Client: The target is yeast small ribosomal subunit protein uS19: SQAVNAKKRVFKTHSYRGVDLEKLLEMSTEDFVKLAPARVRRRFARGMTSKPAGFMKKLRAAKLAAPENEKPAPVRTHMRNMIIVPEMIGSVVGIYNGKAFNQVEIRPEMLGHYLGEFSITYTPVRHGRAGATTSRFIPLK

The starting nanobody is: QLQLVESGGGLVQAGGSMRLSCAASRNVRGDIMGWHRQAPGKQRELVAKIYDGLIMYADSVKGRFTISRDNTKNTVYLQMNSLKVEDTAVYYCAALLHGGDAIYWGQGTQVTVSS

Folding the sequences together gives this model.
Amino acid sequence: SQAVNAKKRVFKTHSYRGVDLEKLLEMSTEDFVKLAPARVRRRFARGMTSKPAGFMKKLRAAKLAAPENEKPAPVRTHMRNMIIVPEMIGSVVGIYNGKAFNQVEIRPEMLGHYLGEFSITYTPVRHGRAGATTSRFIPLK
Amino acid sequence: QLQLVESGGGLVQAGGSMRLSCAASRNVRGDIMGWHRQAPGKQRELVAKIYDGLIMYADSVKGRFTISRDNTKNTVYLQMNSLKVEDTAVYYCAALLHGGDAIYWGQGTQVTVSS
Repeated sequence: SQAVNAKKRVFKTHSYRGVDLEKLLEMSTEDFVKLAPARVRRRFARGMTSKPAGFMKKLRAAKLAAPENEKPAPVRTHMRNMIIVPEMIGSVVGIYNGKAFNQVEIRPEMLGHYLGEFSITYTPVRHGRAGATTSRFIPLK
Repeated sequence: QLQLVESGGGLVQAGGSMRLSCAASRNVRGDIMGWHRQAPGKQRELVAKIYDGLIMYADSVKGRFTISRDNTKNTVYLQMNSLKVEDTAVYYCAALLHGGDAIYWGQGTQVTVSS
């Protein structure tokens, strides 16, 4: 019988801008970018020379090495400006946020977004300590 | 729904060769395709996987078996050479969708290697 382990199920159909997941997976990255909104196309054209090839190779290798009932091993990256393309779906990515690598499973609804959108940048709260900060030692007072 | 149909199994003498085929009902270029086998009384085990140009084999078949694919026919192949009695099993085609959320199995094809 099909897909009985760990409640694995038939992968749900998804579409991106009117194109089914099956057809998206057949596309080259270049063809996918043509389907994307203008802001993504412009950013891809402008910033596409960064070195994503090694990262993609690591993602492919992790997928292949994973046992059939397990997610691929996470692949860490600092490339927050990497656009999510169909080949990345199903990978697990550790996305750097300035402090740590946040682990995210890439899902079809993330297509066309930047990796960094899924790993919130670390920003220390400067004013969150009202009791300590509102004391008489704030110099601009 | 994805359907997988295996063919090419049968009886072969030890030392012989056999080619298995797995026809998919749709393009499977974006999936990890593989062959597994299950001998009587044993657990199903991986034989080979192929994903984009990357291939992995179980140690027990490396050098004797070759996995390949023809995307124009939506078909995955397993060429089995130098067959041994230990290779006797039901061979299953499998497709693992992105993220490993689902695995599709074919019905299986029997391979019997006689000494």

How does it sit?

Consultant: Numbering each chain sequentially, binder Arg26 in CDR1 pairs with target Glu22. CDR2 covers the target helix bearing Arg60, Lys63 and Leu64, while CDR3 reaches target Leu25 and Ile89. All structures and outcomes here come from comparing predicted complexes, not from measurements.

Client: What does H98V/G100D do?

Consultant: Binder His98 rests on target Leu25 and Ile89 and hydrogen-bonds to Lys63; Gly100 grazes target Glu68. Computed binding goes down. Asp100 pairs with target Arg9, but Val98 leaves the hydrophobic patch, which may cost more.

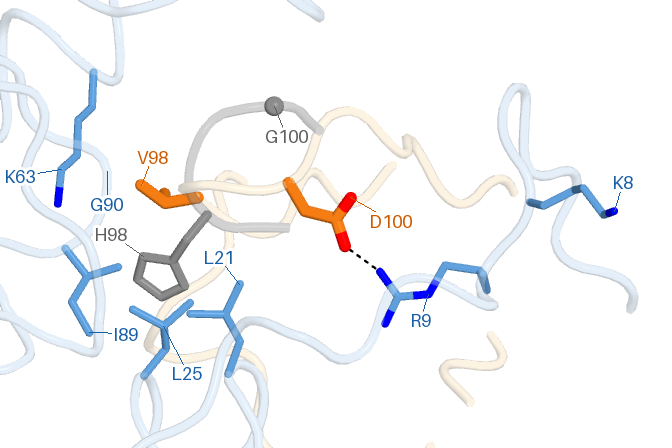
H98V/G100D is shown near target Arg9, Leu25 and Ile89, with old side chains gray, new ones orange and target residues blue. Dashes in these pictures mark polar contacts in a single prediction; the text follows the consensus of the predictions, so the two can differ.

Client: And R29Y/G99L?

Consultant: Binder Arg29 brushes target Glu26, and Gly99 skims target Lys71, Ile89 and Gly90. The calculation disfavors this mutant. No reliable placement emerges, so contacts cannot explain why.

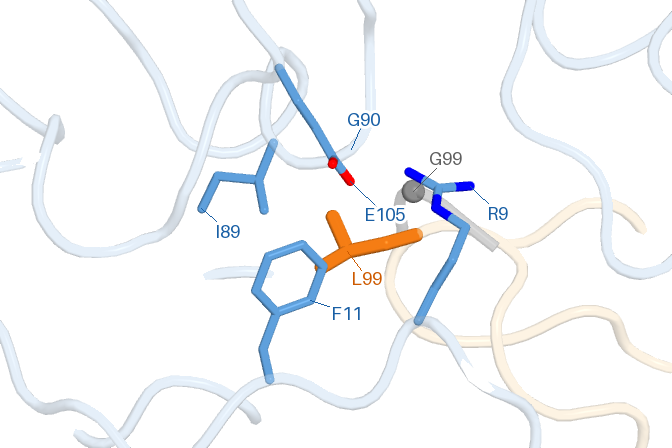
G99L is shown with target Phe11, Ile89 and Gly90.

Client: What about G30N/A102L?

Consultant: Binder Gly30 hardly reaches target Leu25, and Ala102 grazes target Lys8 and Arg9. Computed binding goes up slightly, making this the current lead. Asn30 hydrogen-bonds to the target backbone at Leu25 and Met27, a likelier contributor than the peripheral Leu102.

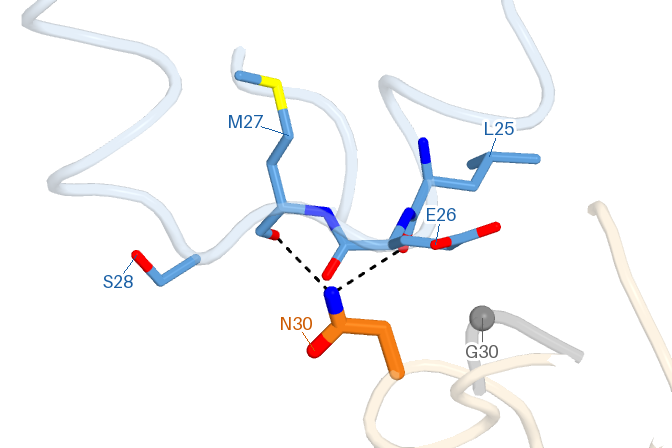
G30N appears beside target Leu25 and Met27.

Client: On that background, I32W/H98Q?

Consultant: Binder Ile32 lies against target Lys63 and Leu64, and His98 against target Ile89. Computed binding goes down sharply, with no dependable pose. Tryptophan may be too bulky against the helix, though neither mutation is isolated.

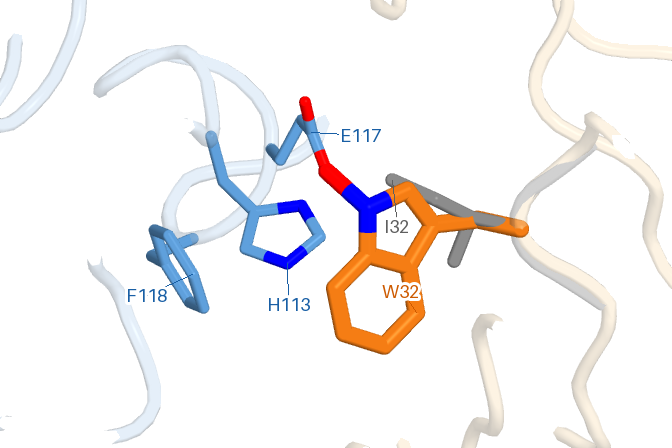
I32W is shown with target His113, Glu117 and Phe118, the old binder overlaid on the new pose.

Client: How does N27H/R29K fare?

Consultant: Both original residues brush target Glu26, with Arg29 also near target Met27 and Ser28. The pair is slightly disfavored. His27 bonds to target Glu26's backbone, but the pose shifts and binder Lys49 loses its bond to target Ala66, perhaps outweighing that gain.

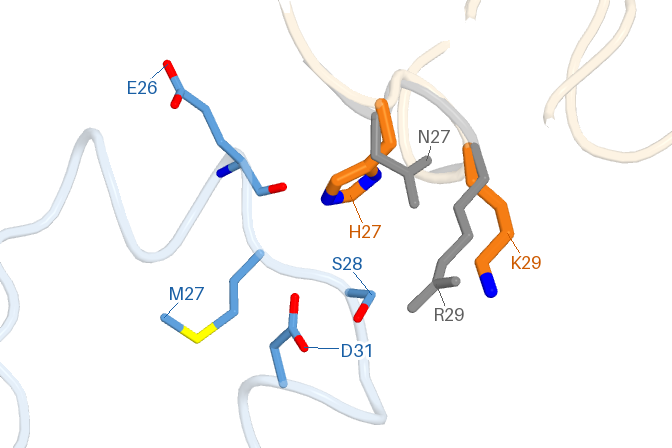
N27H/R29K appears near target Glu26 and Ser28, the old binder overlaid on the new pose.

Client: And R29D/N30L?

Consultant: Binder Arg29 skims target Glu26 through Ser28, while Asn30 holds its two backbone bonds. Computed binding goes down. Asp29 finds no steady partner, and Leu30 touches target Met27 but cannot hydrogen-bond through its side chain, a plausible cost.

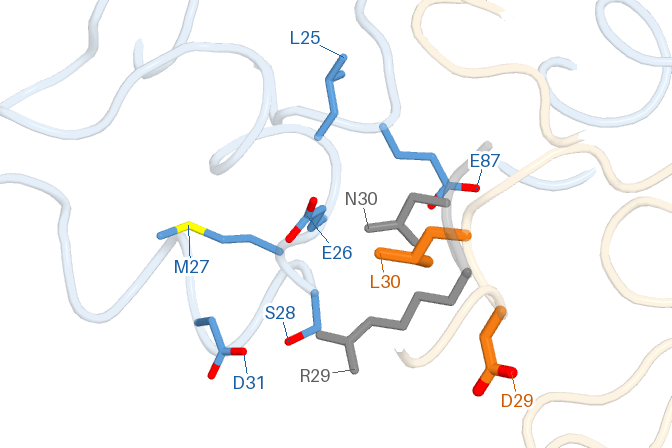
R29D/N30L is shown with target Leu25, Glu26 and Met27.

Client: What happens with H98F/D101R?

Consultant: Binder His98 touches target Ile89, and Asp101 sits near the similarly charged target Glu105. Computed binding goes up greatly, and this becomes the current lead. Phe98 nestles among target Phe11, Leu21, Leu25 and Ile89, while Arg101 touches target Phe11 and forms a salt bridge with Glu105. Hydrophobic burial and turning repulsion into attraction could both contribute.

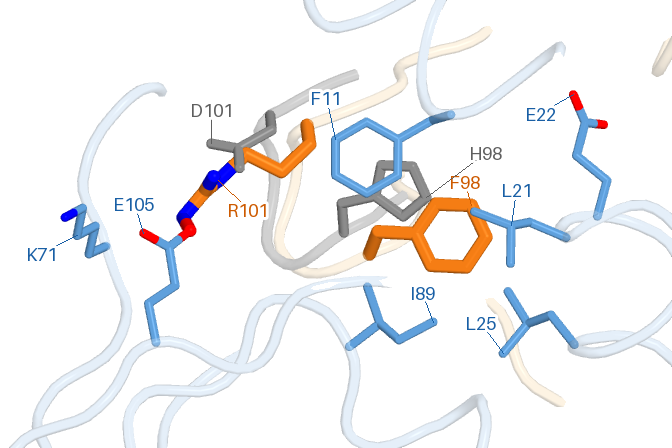
H98F/D101R appears among target Phe11, Leu25, Ile89 and Glu105.

Client: What about D52F/I55T/M56E?

Consultant: Binder Asp52 forms a salt bridge with target Arg60; Met56 rests on target Leu64, which Ile55 only grazes. The calculation disfavors the combination. Phe52 lies against target Arg60 and Glu87 without that bridge, and Glu56 puts a charge against hydrophobic target Leu64, probably a poor match.

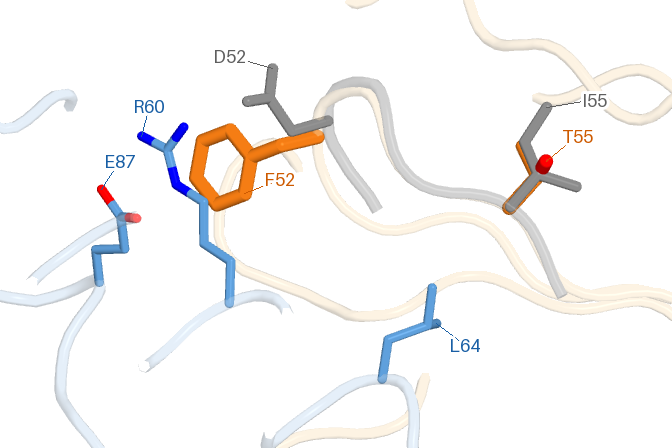
D52F/I55T is shown with target Arg60, Leu64 and Glu87.

Client: And D52F/L97R/I103L?

Consultant: Binder Asp52 pairs with target Arg60, Leu97 touches target Glu22 and Leu25, and Ile103 has no steady contact. Computed binding goes up, so this is now the current lead. Arg97 and Arg26 both gain salt bridges to target Glu26, Phe52 again meets target Arg60 and Glu87, and Leu103 stays unengaged. Charge complementarity is the likeliest explanation.

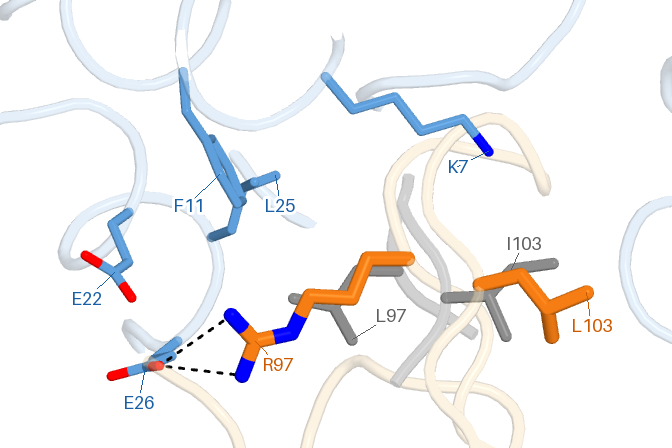
L97R/I103L appears with target Glu22, Leu25 and Glu26.

Client: How about R29G/F52S/L102G?

Consultant: Binder Arg29 now bonds to target Glu26's backbone and touches Ser28. Phe52 covers target Arg60 and Glu87, and Leu102 grazes target Leu25. Computed binding goes down slightly. Ser52 hydrogen-bonds to target Arg60, but neither glycine makes steady contact, so losing Arg29 may matter.

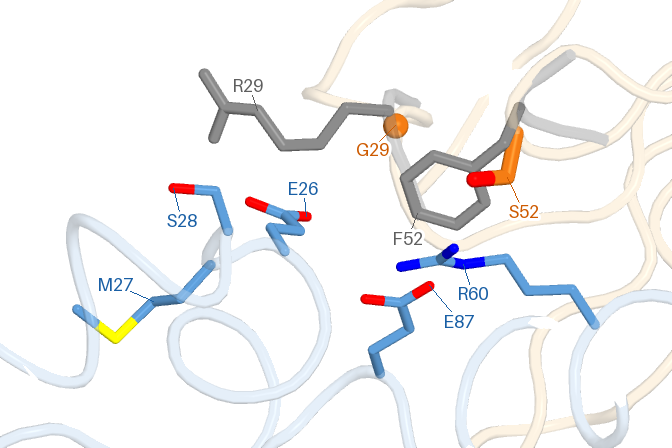
R29G/F52S is shown with target Glu26, Ser28 and Arg60.

Client: And F52S/F98H/L102G?

Consultant: Binder Phe52 and Leu102 start as just described, and Phe98 rests on target Ile89, Gly90 and Pro108. Computed binding is about unchanged, and the current lead stays. Ser52 hydrogen-bonds to target Arg60 and Glu87, while His98 retains target Ile89 and Gly90, apparently adequate substitutes.

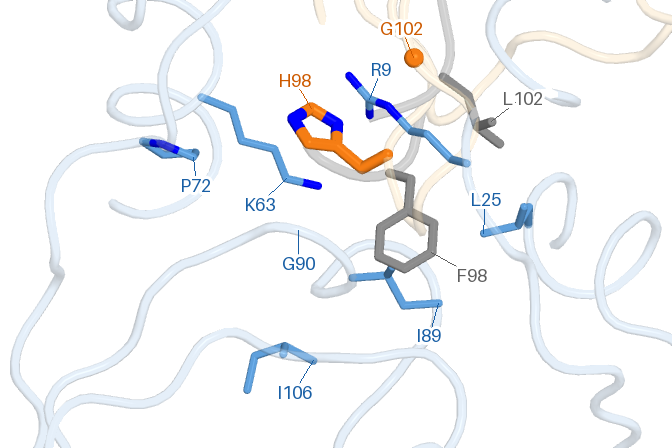
F98H/L102G appears with target Arg9, Ile89 and Gly90.

Client: What does I50M/R97K do?

Consultant: Binder Ile50 scarcely meets target Leu64, while Arg97 pairs with target Glu26. This mutant is disfavored. Met50 remains marginal, and Lys97 loses the salt bridge despite keeping the charge, suggesting that arginine's reach and broad charged group matter.

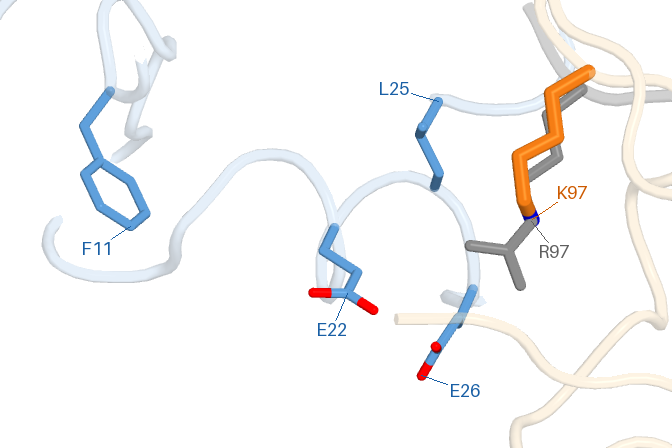
R97K is shown near target Leu25 and Glu26.

Client: And R26Y/L96K?

Consultant: Binder Arg26 bridges target Glu22 and Glu26, and Leu96 touches target Glu68. The calculation has no real preference, so neither mutation is kept. Tyr26 lies on target Glu26 and Lys96 bonds to target Glu68's backbone. These contacts may offset the lost salt bridges, including binder Arg101's.

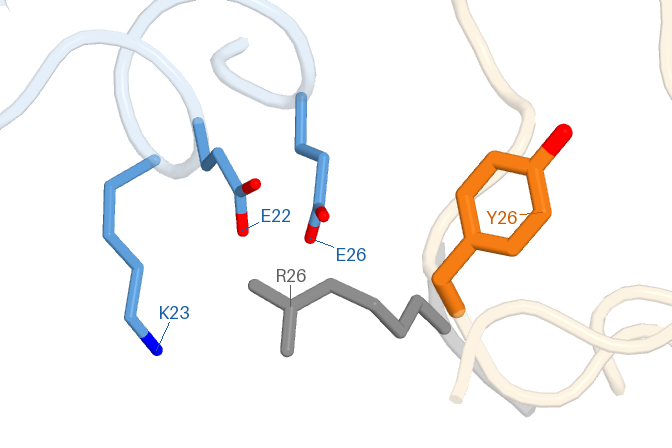
R26Y appears beside target Glu22 and Glu26.

Client: What about R97N/F98T/R101Q?

Consultant: Binder Arg97 and Arg101 pair with target Glu26 and Glu105, flanking Phe98 on the target's Ile89 patch. Computed binding goes down. Thr98 bonds to target Lys63 and Gln101 touches target Arg9 and Phe11, but Asn97 hardly engages. Losing both salt bridges probably contributes.

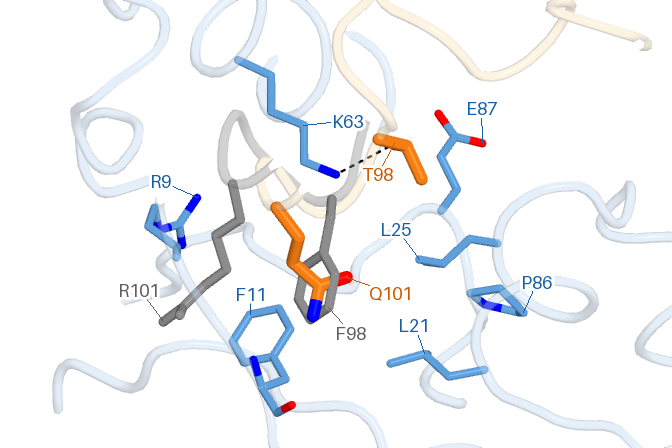
F98T/R101Q is shown with target Arg9, Phe11 and Lys63, the old binder overlaid on the new pose.

Client: How does F52Y/F98N compare?

Consultant: Binder Phe52 contacts target Arg60 and Glu87; Phe98 contacts target Ile89, Gly90 and Pro108. Computed binding holds roughly level, leaving the current lead in place. Tyr52 keeps the same partners and Asn98 moves to target Leu25, so phenylalanine at 98 seems dispensable here.

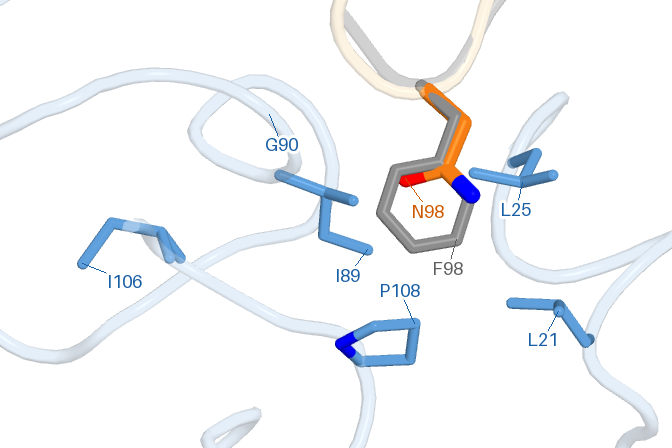
F98N appears with target Leu25, Ile89 and Pro108.

Client: And N30F/I50F/F52I?

Consultant: Binder Asn30 bonds to the target backbone, Ile50 grazes target Leu64, and Phe52 covers target Arg60 and Glu87. The calculation disfavors this set. Positions 50 and 52 keep their partners, while Phe30 lies along target Glu26 through Ser28. Binder positions 29 and 30 lose their bonds to that backbone, the likely penalty.

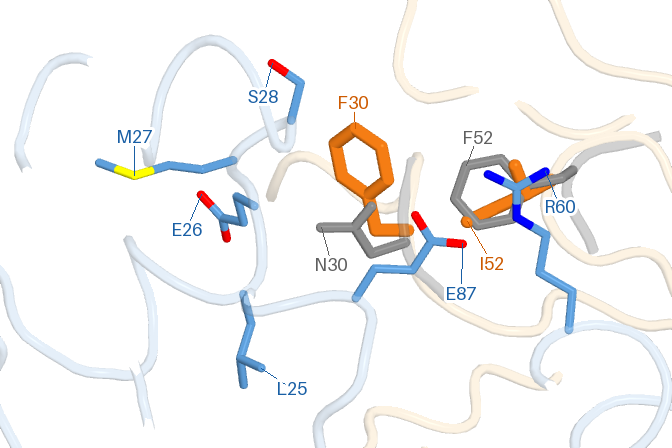
N30F/F52I is shown with target Met27, Arg60 and Glu87.

Client: Which design ranks best overall?

Consultant: The one carrying G30N/D52F/L97R/H98F/D101R/A102L/I103L, with a confidently predicted interface and computed binding far above the start: QLQLVESGGGLVQAGGSMRLSCAASRNVRNDIMGWHRQAPGKQRELVAKIYFGLIMYADSVKGRFTISRDNTKNTVYLQMNSLKVEDTAVYYCAALRFGGRLLYWGQGTQVTVSS

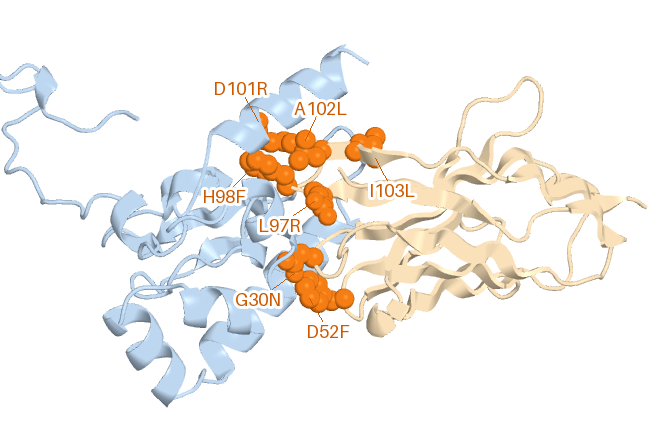
The whole complex shows the target in pale blue and the binder in pale orange, with side chains differing from the start as orange spheres.

Client: So what does this target want?

Consultant: Since the mutations come in groups, individual roles are inferred. The predictions favor arginines at binder positions 97 and 101, facing target Glu26 and Glu105, and asparagine at 30, bonding to the target backbone. The favored designs also keep binder Ile32, Lys49, Tyr51 and Met56 against the target helix around Leu64. Phenylalanine suits binder position 98, although histidine and asparagine are tolerated in some combinations, and 52 accepts an aromatic ring or a hydrogen-bonding serine.

On the binder, the predictions argue against hydrophobic replacements at 30 and lysine at 97 and, more tentatively, against tryptophan at 32 and acidic side chains at 56 or 101.